Variants of a helical minibinder against a Pit accessory protein

The binder covered a mostly helical surface of the Pit accessory protein from Euryarchaeota, where a nonpolar patch of phenylalanine, leucine, proline and alanine adjoins a stretch of acidic side chains interspersed with arginines.

Target sequence: MRIRDLILPEDRVFFTLFVEMADNISEAATTLNEITHELPGGTEKAHRVRQIEHHGDEITRKVFEHLDESLITPLEPEEIARLAPVLDDVLDRLDWVTHQLCNYGIPETNDVLKEYSYLILLASAEISLATKNLAALTQPEEVRSHVTEISRLYNLSTELLSRAILELFKTKDLLMIIKLKDIYEGMAKVMEKCNDVGHALGDIAKAHA

The starting design, 74 residues long, met this surface with two helices and a loop: NPGLTPGERARNARIQAAAKKDVFDAVAEWKYYKDKRDNTPEGDDKHAEYVRQVAETKQDLGDAIEGLAVALAL

The predicted pose of the binder on its target:
């Protein structure tokens, strides 16, 4: 793609919206990480994540409105149509986890919650970097490098989940086991959706190499 | 596509426009049920129904995107 294509306002709208979604994901991930260090509590920050998710819904609507109105797009229309919902999925799962973490009334944090939220934070940063590199038409190798790191973080998270569930079943409080298992599996779902974003970004980068 | 007649190009353009409209409509349904879910308390009987509808409309969106991909290959 030529540098002239980067300076046209209509060509940049989709990339601007995708970068905004990635920044929203990073902000929500940061907020989740903060909540896991503050338990019990975090209701105000959970409300903040809900607001971020609602803003993400508005960004998604704008992507599809612009797509419907546009005759010429900087990416194939189906690439745009695939990327927006998968970014939305990450934010939607972050919203679910922060809401449940606070609603279940978890009385104290633990190392699993902190470690999982940190993996999510790292994955969100890689999504943001990959999205910005795609928008800036950086070499496809840069985008693929970030996608590879997202996959590595996802694999680490599946190992964490397995260990965390085994340790959880050694405890005696059945209600707390049910609550924390839901939360850990919710965090694992966030990482799965991050990995799906990585695949979508990688596919776009490959198609335009 | 330079290999097509003007009539064939016009028909393909209409198919592609219809596929884009199908995607736009599917997004509207998906977001409608997301809004319903998010504005319904989890203890409300309707919340689980809205969660199910979010999943169904998301699947419909995926189907519409596949239709768009096919239409664009014309």
């Amino acid at each position: 793609m030529r540098i002239r294509d980067l300076i046209l306002p209509e060509d940049r709208v989709f990339f601007t919206l995708f970068v905004e979604m990635a920044d929203n994901i990073s902000e929500a991930a940061t907020t989740l990480n903060e909540i896991t260090h503050e338990l019990p509590g975090g209701t105000e920050k959970a409300h903040r994540v809900r607001q971020i998710e609602h803003h993400g819904d508005e960004i998604t609507r704008k992507v599809f409105e612009h797509l419907d109105e546009s005759l010429i797009t900087p990416l194939e229309p189906e690439e745009i149509a695939r990327l927006a919902p998968v970014l939305d999925d990450v934010l939607d799962r972050l919203d679910w986890v922060t809401h449940q973490l606070c609603n279940y009334g978890i009385p104290e944090t633990n190392d699993v919650l902190k470690e999982y939220s940190y993996l999510i934070l790292l994955a969100s940063a890689e999504i943001s970097l990959a999205t910005k590199n795609l928008a800036a038409l950086t070499q496809p190798e840069e985008v693929r490098s970030h996608v590879t790191e997202i996959s590595r973080l996802y694999n680490l998270s599946t190992e964490l989940l397995s260990r965390a569930i085994l340790e959880l079943f050694k405890t005696k409080d059945l209600l707390m086991i049910i609550k924390l298992k839901d939360i850990y599996e919710g965090m694992a779902k966030v990482m799965e959706k991050c990995n799906d974003v990585g695949h979508a970004l990688g596919d776009i980068a490959k198609a335009h190499a | 596509n330079p290999g097509l007649t003007p009539g064939e190009r016009a028909r393909n353009a209409r198919i592609q426009a219809a596929a884009k409209k199908d995607v736009f409509d599917a997004v509207a349904e998906w977001k409608y049920y997301k809004d319903k879910r998010d504005n319904t308390p989890e203890g409300d009987d309707k919340h689980a129904e809205y969660v199910r509808q979010v999943a169904e409309t998301k699947q419909d969106l995926g189907d519409a995107i596949e239709g768009l991909a096919v239409a664009l290959a014309l």

All structures and binding outcomes here were predicted by computation, and none came from an assay. Each mutant was made from, and compared with, the reference, meaning the best design up to that point.

Mutating Lys21 to Arg, in the binder's first helix, left predicted affinity about the same. Either side chain only grazed target Asp68, so exchanging one positive group for another probably mattered little. The starting design remained the reference.

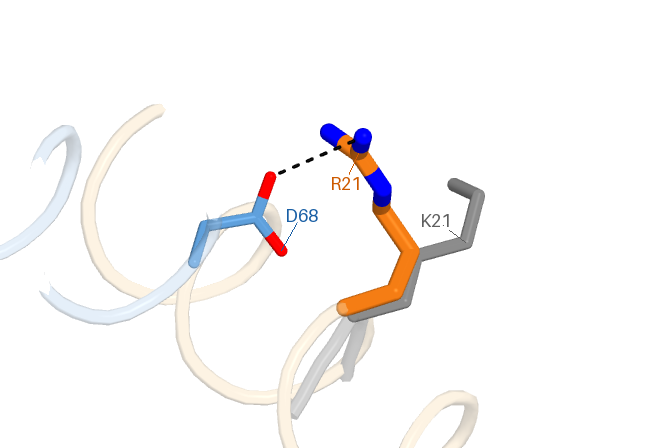
Lys21 to Arg near target Asp68, with the old side chain gray, the new one orange and target residues blue. These views use one predicted model apiece and draw its polar contacts as dashes; some don't hold up in repeat predictions, and the text doesn't count them.

With Leu68 to Trp, in the second helix, the modelled interaction got stronger. Leucine had rested on target Pro77, whereas the broader indole also reached target Leu67 and Ala81. Covering more of this nonpolar patch plausibly explained the gain, although contacts along the first helix shifted too. This mutant became the reference.

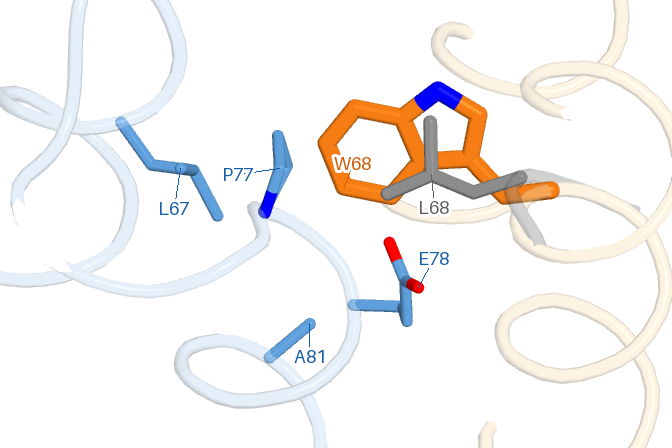
Leu68 to Trp with target Leu67, Pro77, Glu78 and Ala81.

Asp38 to Pro in the first helix, with Glu42 to Asp in the loop, gave far lower predicted affinity. Proline removed a negative charge near target Glu53, Asp57 and Asp95, but it tends to distort helices. The shorter Asp42 touched target Gln100 without the former hydrogen bond, and binder Arg37 switched its salt bridge from target Asp92 to Asp95. Either mutation could have been responsible, and neither was kept.

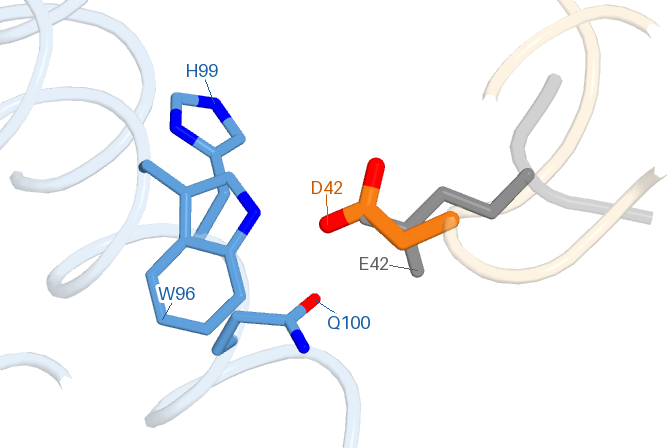
Glu42 to Asp with target Trp96, His99 and Gln100.

The mutant combining Phe24 to Met in the first helix and Glu66 to Asp in the second was expected to be a stronger binder. Methionine lay against target Phe64, Leu67 and Asp68, as phenylalanine had, and aspartate preserved the salt bridge to target Arg82. Binder Val23 regained contact with target Phe64, but otherwise the contacts offered little explanation. Both mutations passed into the reference.

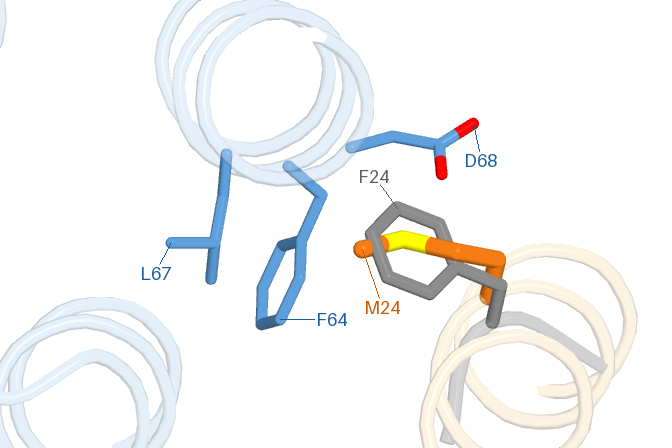
Phe24 to Met with target Phe64, Leu67 and Asp68.

Changing Lys20 to Asn, in the first helix, made the modelled interaction far weaker. Lysine had lain along target Asp68, pairing with its charge and hydrogen bonding to its backbone. Asparagine, short and neutral, scarcely reached it, and binder Met24 lost touch with target Leu67. Length and charge probably both mattered, and Lys20 stayed.

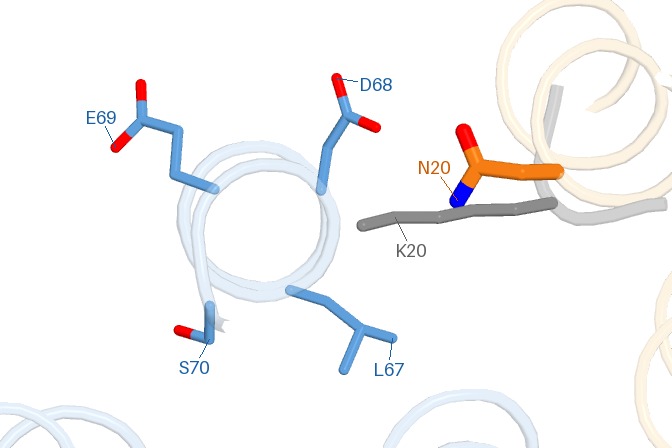
Lys20 to Asn with target Leu67, Asp68, Glu69 and Ser70.

For Leu61 to Ile with Trp68 to Thr, both in the second helix, predicted affinity was far lower. Leucine had covered target Pro85, and tryptophan target Leu67 and Pro77. The mutant could not be placed reliably on the target, so its contacts were unknown. Both replacements branch near the backbone, which suits helices less well, and threonine offers little nonpolar surface, but these were only possible causes. The reference stood.

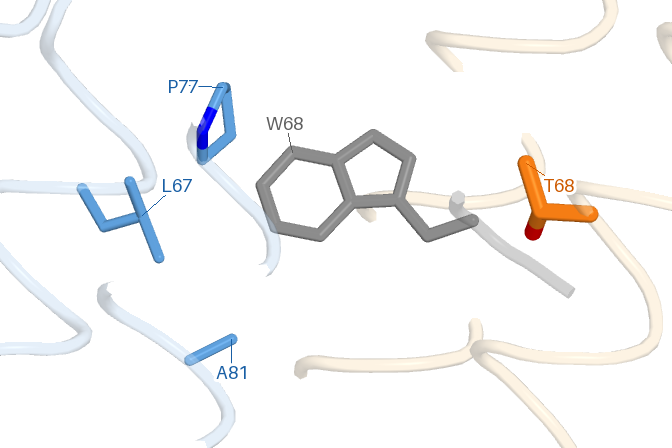
Trp68 to Thr, with the mutant laid onto the reference's pose beside target Leu67, Pro77 and Ala81.

Val27 to Phe in the first helix and Lys58 to Arg in the second together gave higher predicted affinity. Valine had touched only target Phe64, while the aromatic ring extended to target Thr60 and Arg61. Arginine kept lysine's contact with target Pro85 and its salt bridge to Asp89, and also packed against that aspartate. Fuller packing at either position may have helped, even though binder Lys20 lost its salt bridge. This became the reference.

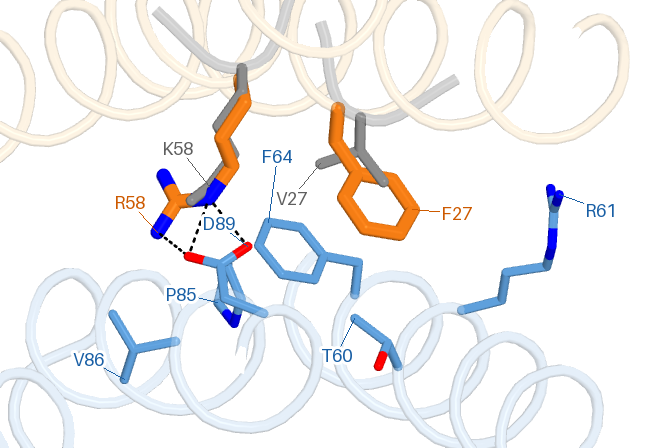
Val27 to Phe and Lys58 to Arg with target Thr60, Arg61, Phe64, Pro85 and Asp89.

Lys31 to Met in the first helix, paired with Asp63 to Gln in the second, left the modelled interaction essentially unchanged. Methionine gave up salt bridges to target Asp57 and Asp88 and retained only packing against target Arg61. Binder position 63 had no lasting contact in either form. Binder Lys34 and Arg37 gained contacts with target acids, perhaps compensating. Neither mutation was carried forward.

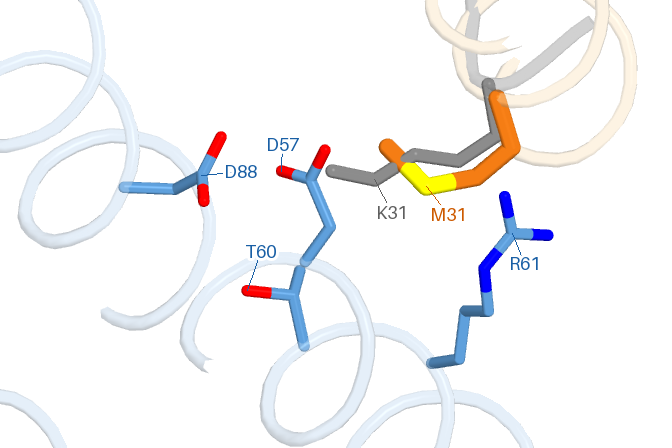
Lys31 to Met with target Asp57, Thr60, Arg61 and Asp88.

The mutant carrying Trp68 to His and Leu72 to Trp, a turn apart in the second helix, was expected to be a weaker binder. Histidine lost the hold on target Leu67, Pro77 and Ala81. Trp72 reached all of these and target Glu78, where leucine had met only Pro77. An indole farther along the helix apparently did not substitute for one at position 68, and the reference was retained.

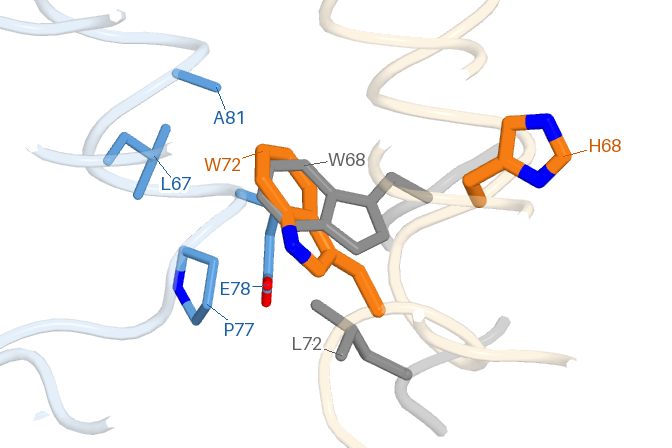
Trp68 to His and Leu72 to Trp with target Leu67, Pro77, Glu78 and Ala81.

When Lys20 to Leu was combined with Arg58 to Leu, the modelled interaction became far weaker. Leu20 could not hydrogen bond to the backbone of target Asp68, and Leu58 merely brushed target Pro85 and Asp89, with no salt bridge. Both sites seemed to suit long, basic side chains, though their contributions could not be separated. Both mutations were dropped.

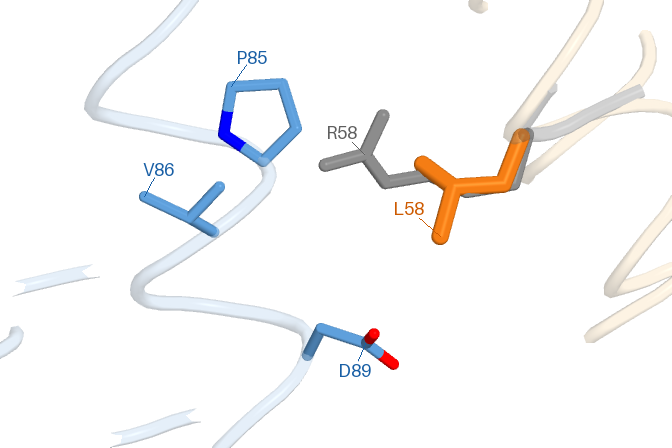
Arg58 to Leu with target Pro85, Val86 and Asp89.

With Asp35 to His in the first helix and Ala69 to Phe in the second, predicted affinity was much lower. Histidine avoided aspartate's repulsion from target Asp57 but forfeited its salt bridge to target Arg61. Phenylalanine touched target Glu78, as alanine had, while binder Ile65 lost that residue and binder Leu72 lost target Pro77. The bulky ring may have displaced its neighbours, or the missing bridge may have mattered more. The reference did not change.

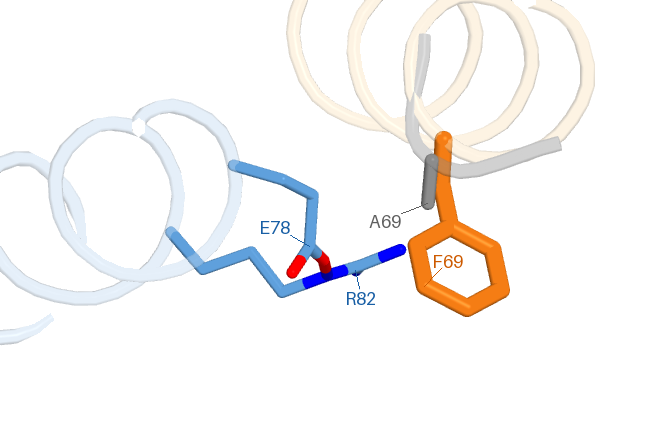
Ala69 to Phe with target Glu78 and Arg82.

Trp30 to Leu and Arg37 to His, both in the first helix, produced a mutant expected to be a far weaker binder. Tryptophan had lain against target Pro85 and Asp88, and arginine had paired with target Asp92, albeit close to target Arg93. Neither replacement held a stable contact, presumably for lack of reach, and neither was kept.

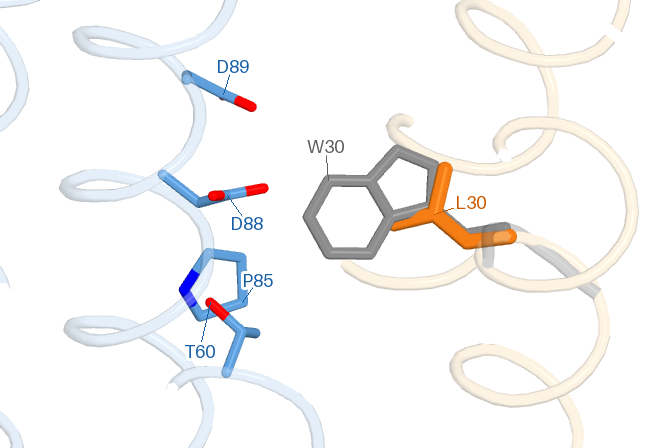
Trp30 to Leu with target Thr60, Pro85, Asp88 and Asp89.

Lys20 to Leu with Asp66 to Glu lowered predicted affinity. Leucine packed against target Asp68 but lacked the backbone hydrogen bond, while glutamate maintained the salt bridge to target Arg82. As with the other replacements of Lys20, binder Met24 lost target Leu67. That pattern pointed toward position 20 without excluding a cost at 66, and the reference stayed.

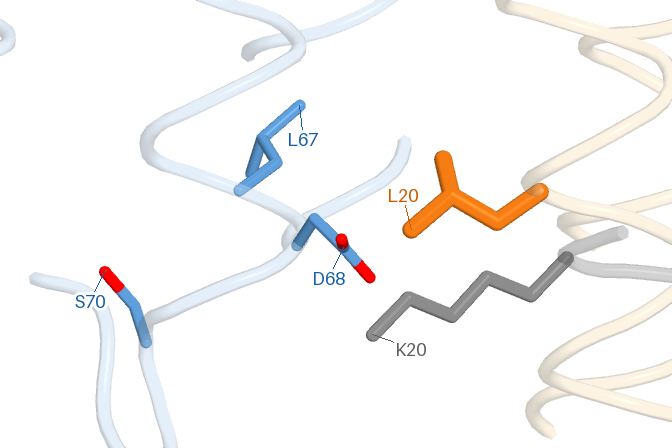
Lys20 to Leu with target Leu67, Asp68 and Ser70.

On its own, Glu42 to Gln made no appreciable difference to predicted affinity. The loop glutamate had hydrogen bonded to target His99, Gln100 and Asn103, whereas glutamine only skimmed Gln100 and Asn103. Those bonds apparently added little, perhaps because water competes for such groups. Glu42 was retained.

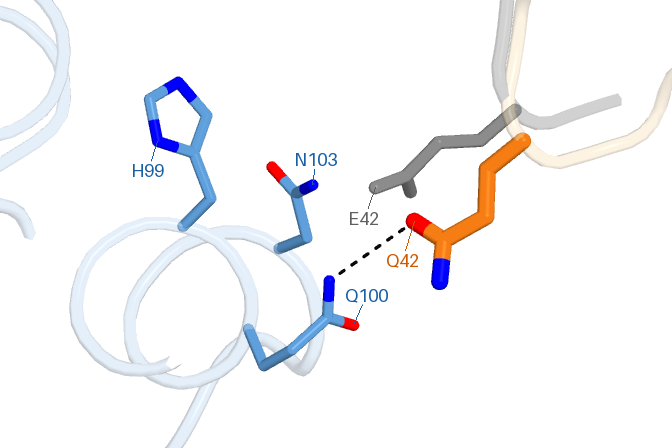
Glu42 to Gln with target His99, Gln100 and Asn103.

Combining Trp30 to Leu with Glu42 to Gln made the modelled interaction weaker. Gln42 here hydrogen bonded to target Gln100 and Asn103, but Leu30 again lost target Pro85 and Asp88, and binder Lys31 parted from target Asp57 and Thr60. Since the loop mutation alone had been neutral, losing the tryptophan was the likely cause. This mutant was set aside.

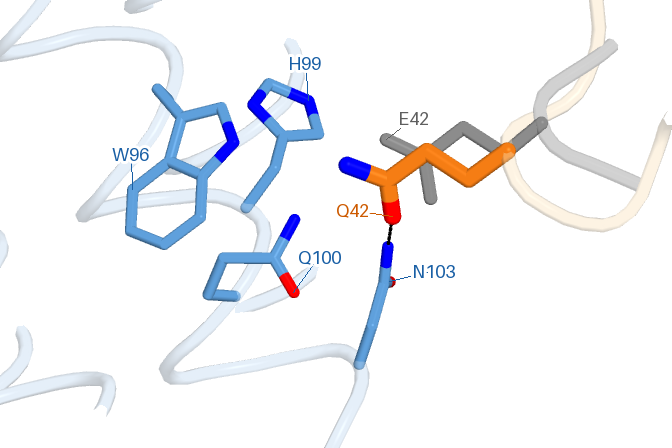
Glu42 to Gln with target Trp96, His99, Gln100 and Asn103.

The best design overall carried Phe24 to Met, Val27 to Phe, Lys58 to Arg, Glu66 to Asp and Leu68 to Trp. Its interface was confidently modelled, and its predicted affinity was far higher than that of the start.

Final sequence: NPGLTPGERARNARIQAAAKKDVMDAFAEWKYYKDKRDNTPEGDDKHAEYVRQVAETRQDLGDAIDGWAVALAL

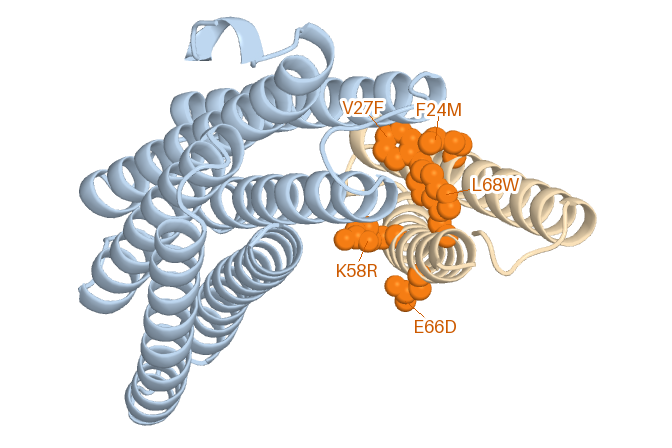
The final complex, with the target pale blue, the binder pale orange and side chains that differ from the start as orange spheres.

Against this target, the predictions favored large nonpolar side chains flanked by long basic ones. The clearest cases were binder Trp68 over target Leu67, Pro77 and Ala81, binder Trp30 against target Pro85 and Asp88, and binder Lys20 reaching target Asp68. Paired mutations gave less direct support for binder Met24 and Phe27 around target Phe64, binder Arg58 and Arg37 opposite target Asp89 and Asp92, and binder Asp66 and Asp35 opposite target Arg82 and Arg61. Binder positions 21, 31 and 63 tolerated the replacements tried, and position 42 accepted glutamine. The predictions argued against smaller side chains at binder positions 20, 30 and 68 and, less certainly, against leucine at 58, proline within the first helix and a bulky ring at 69.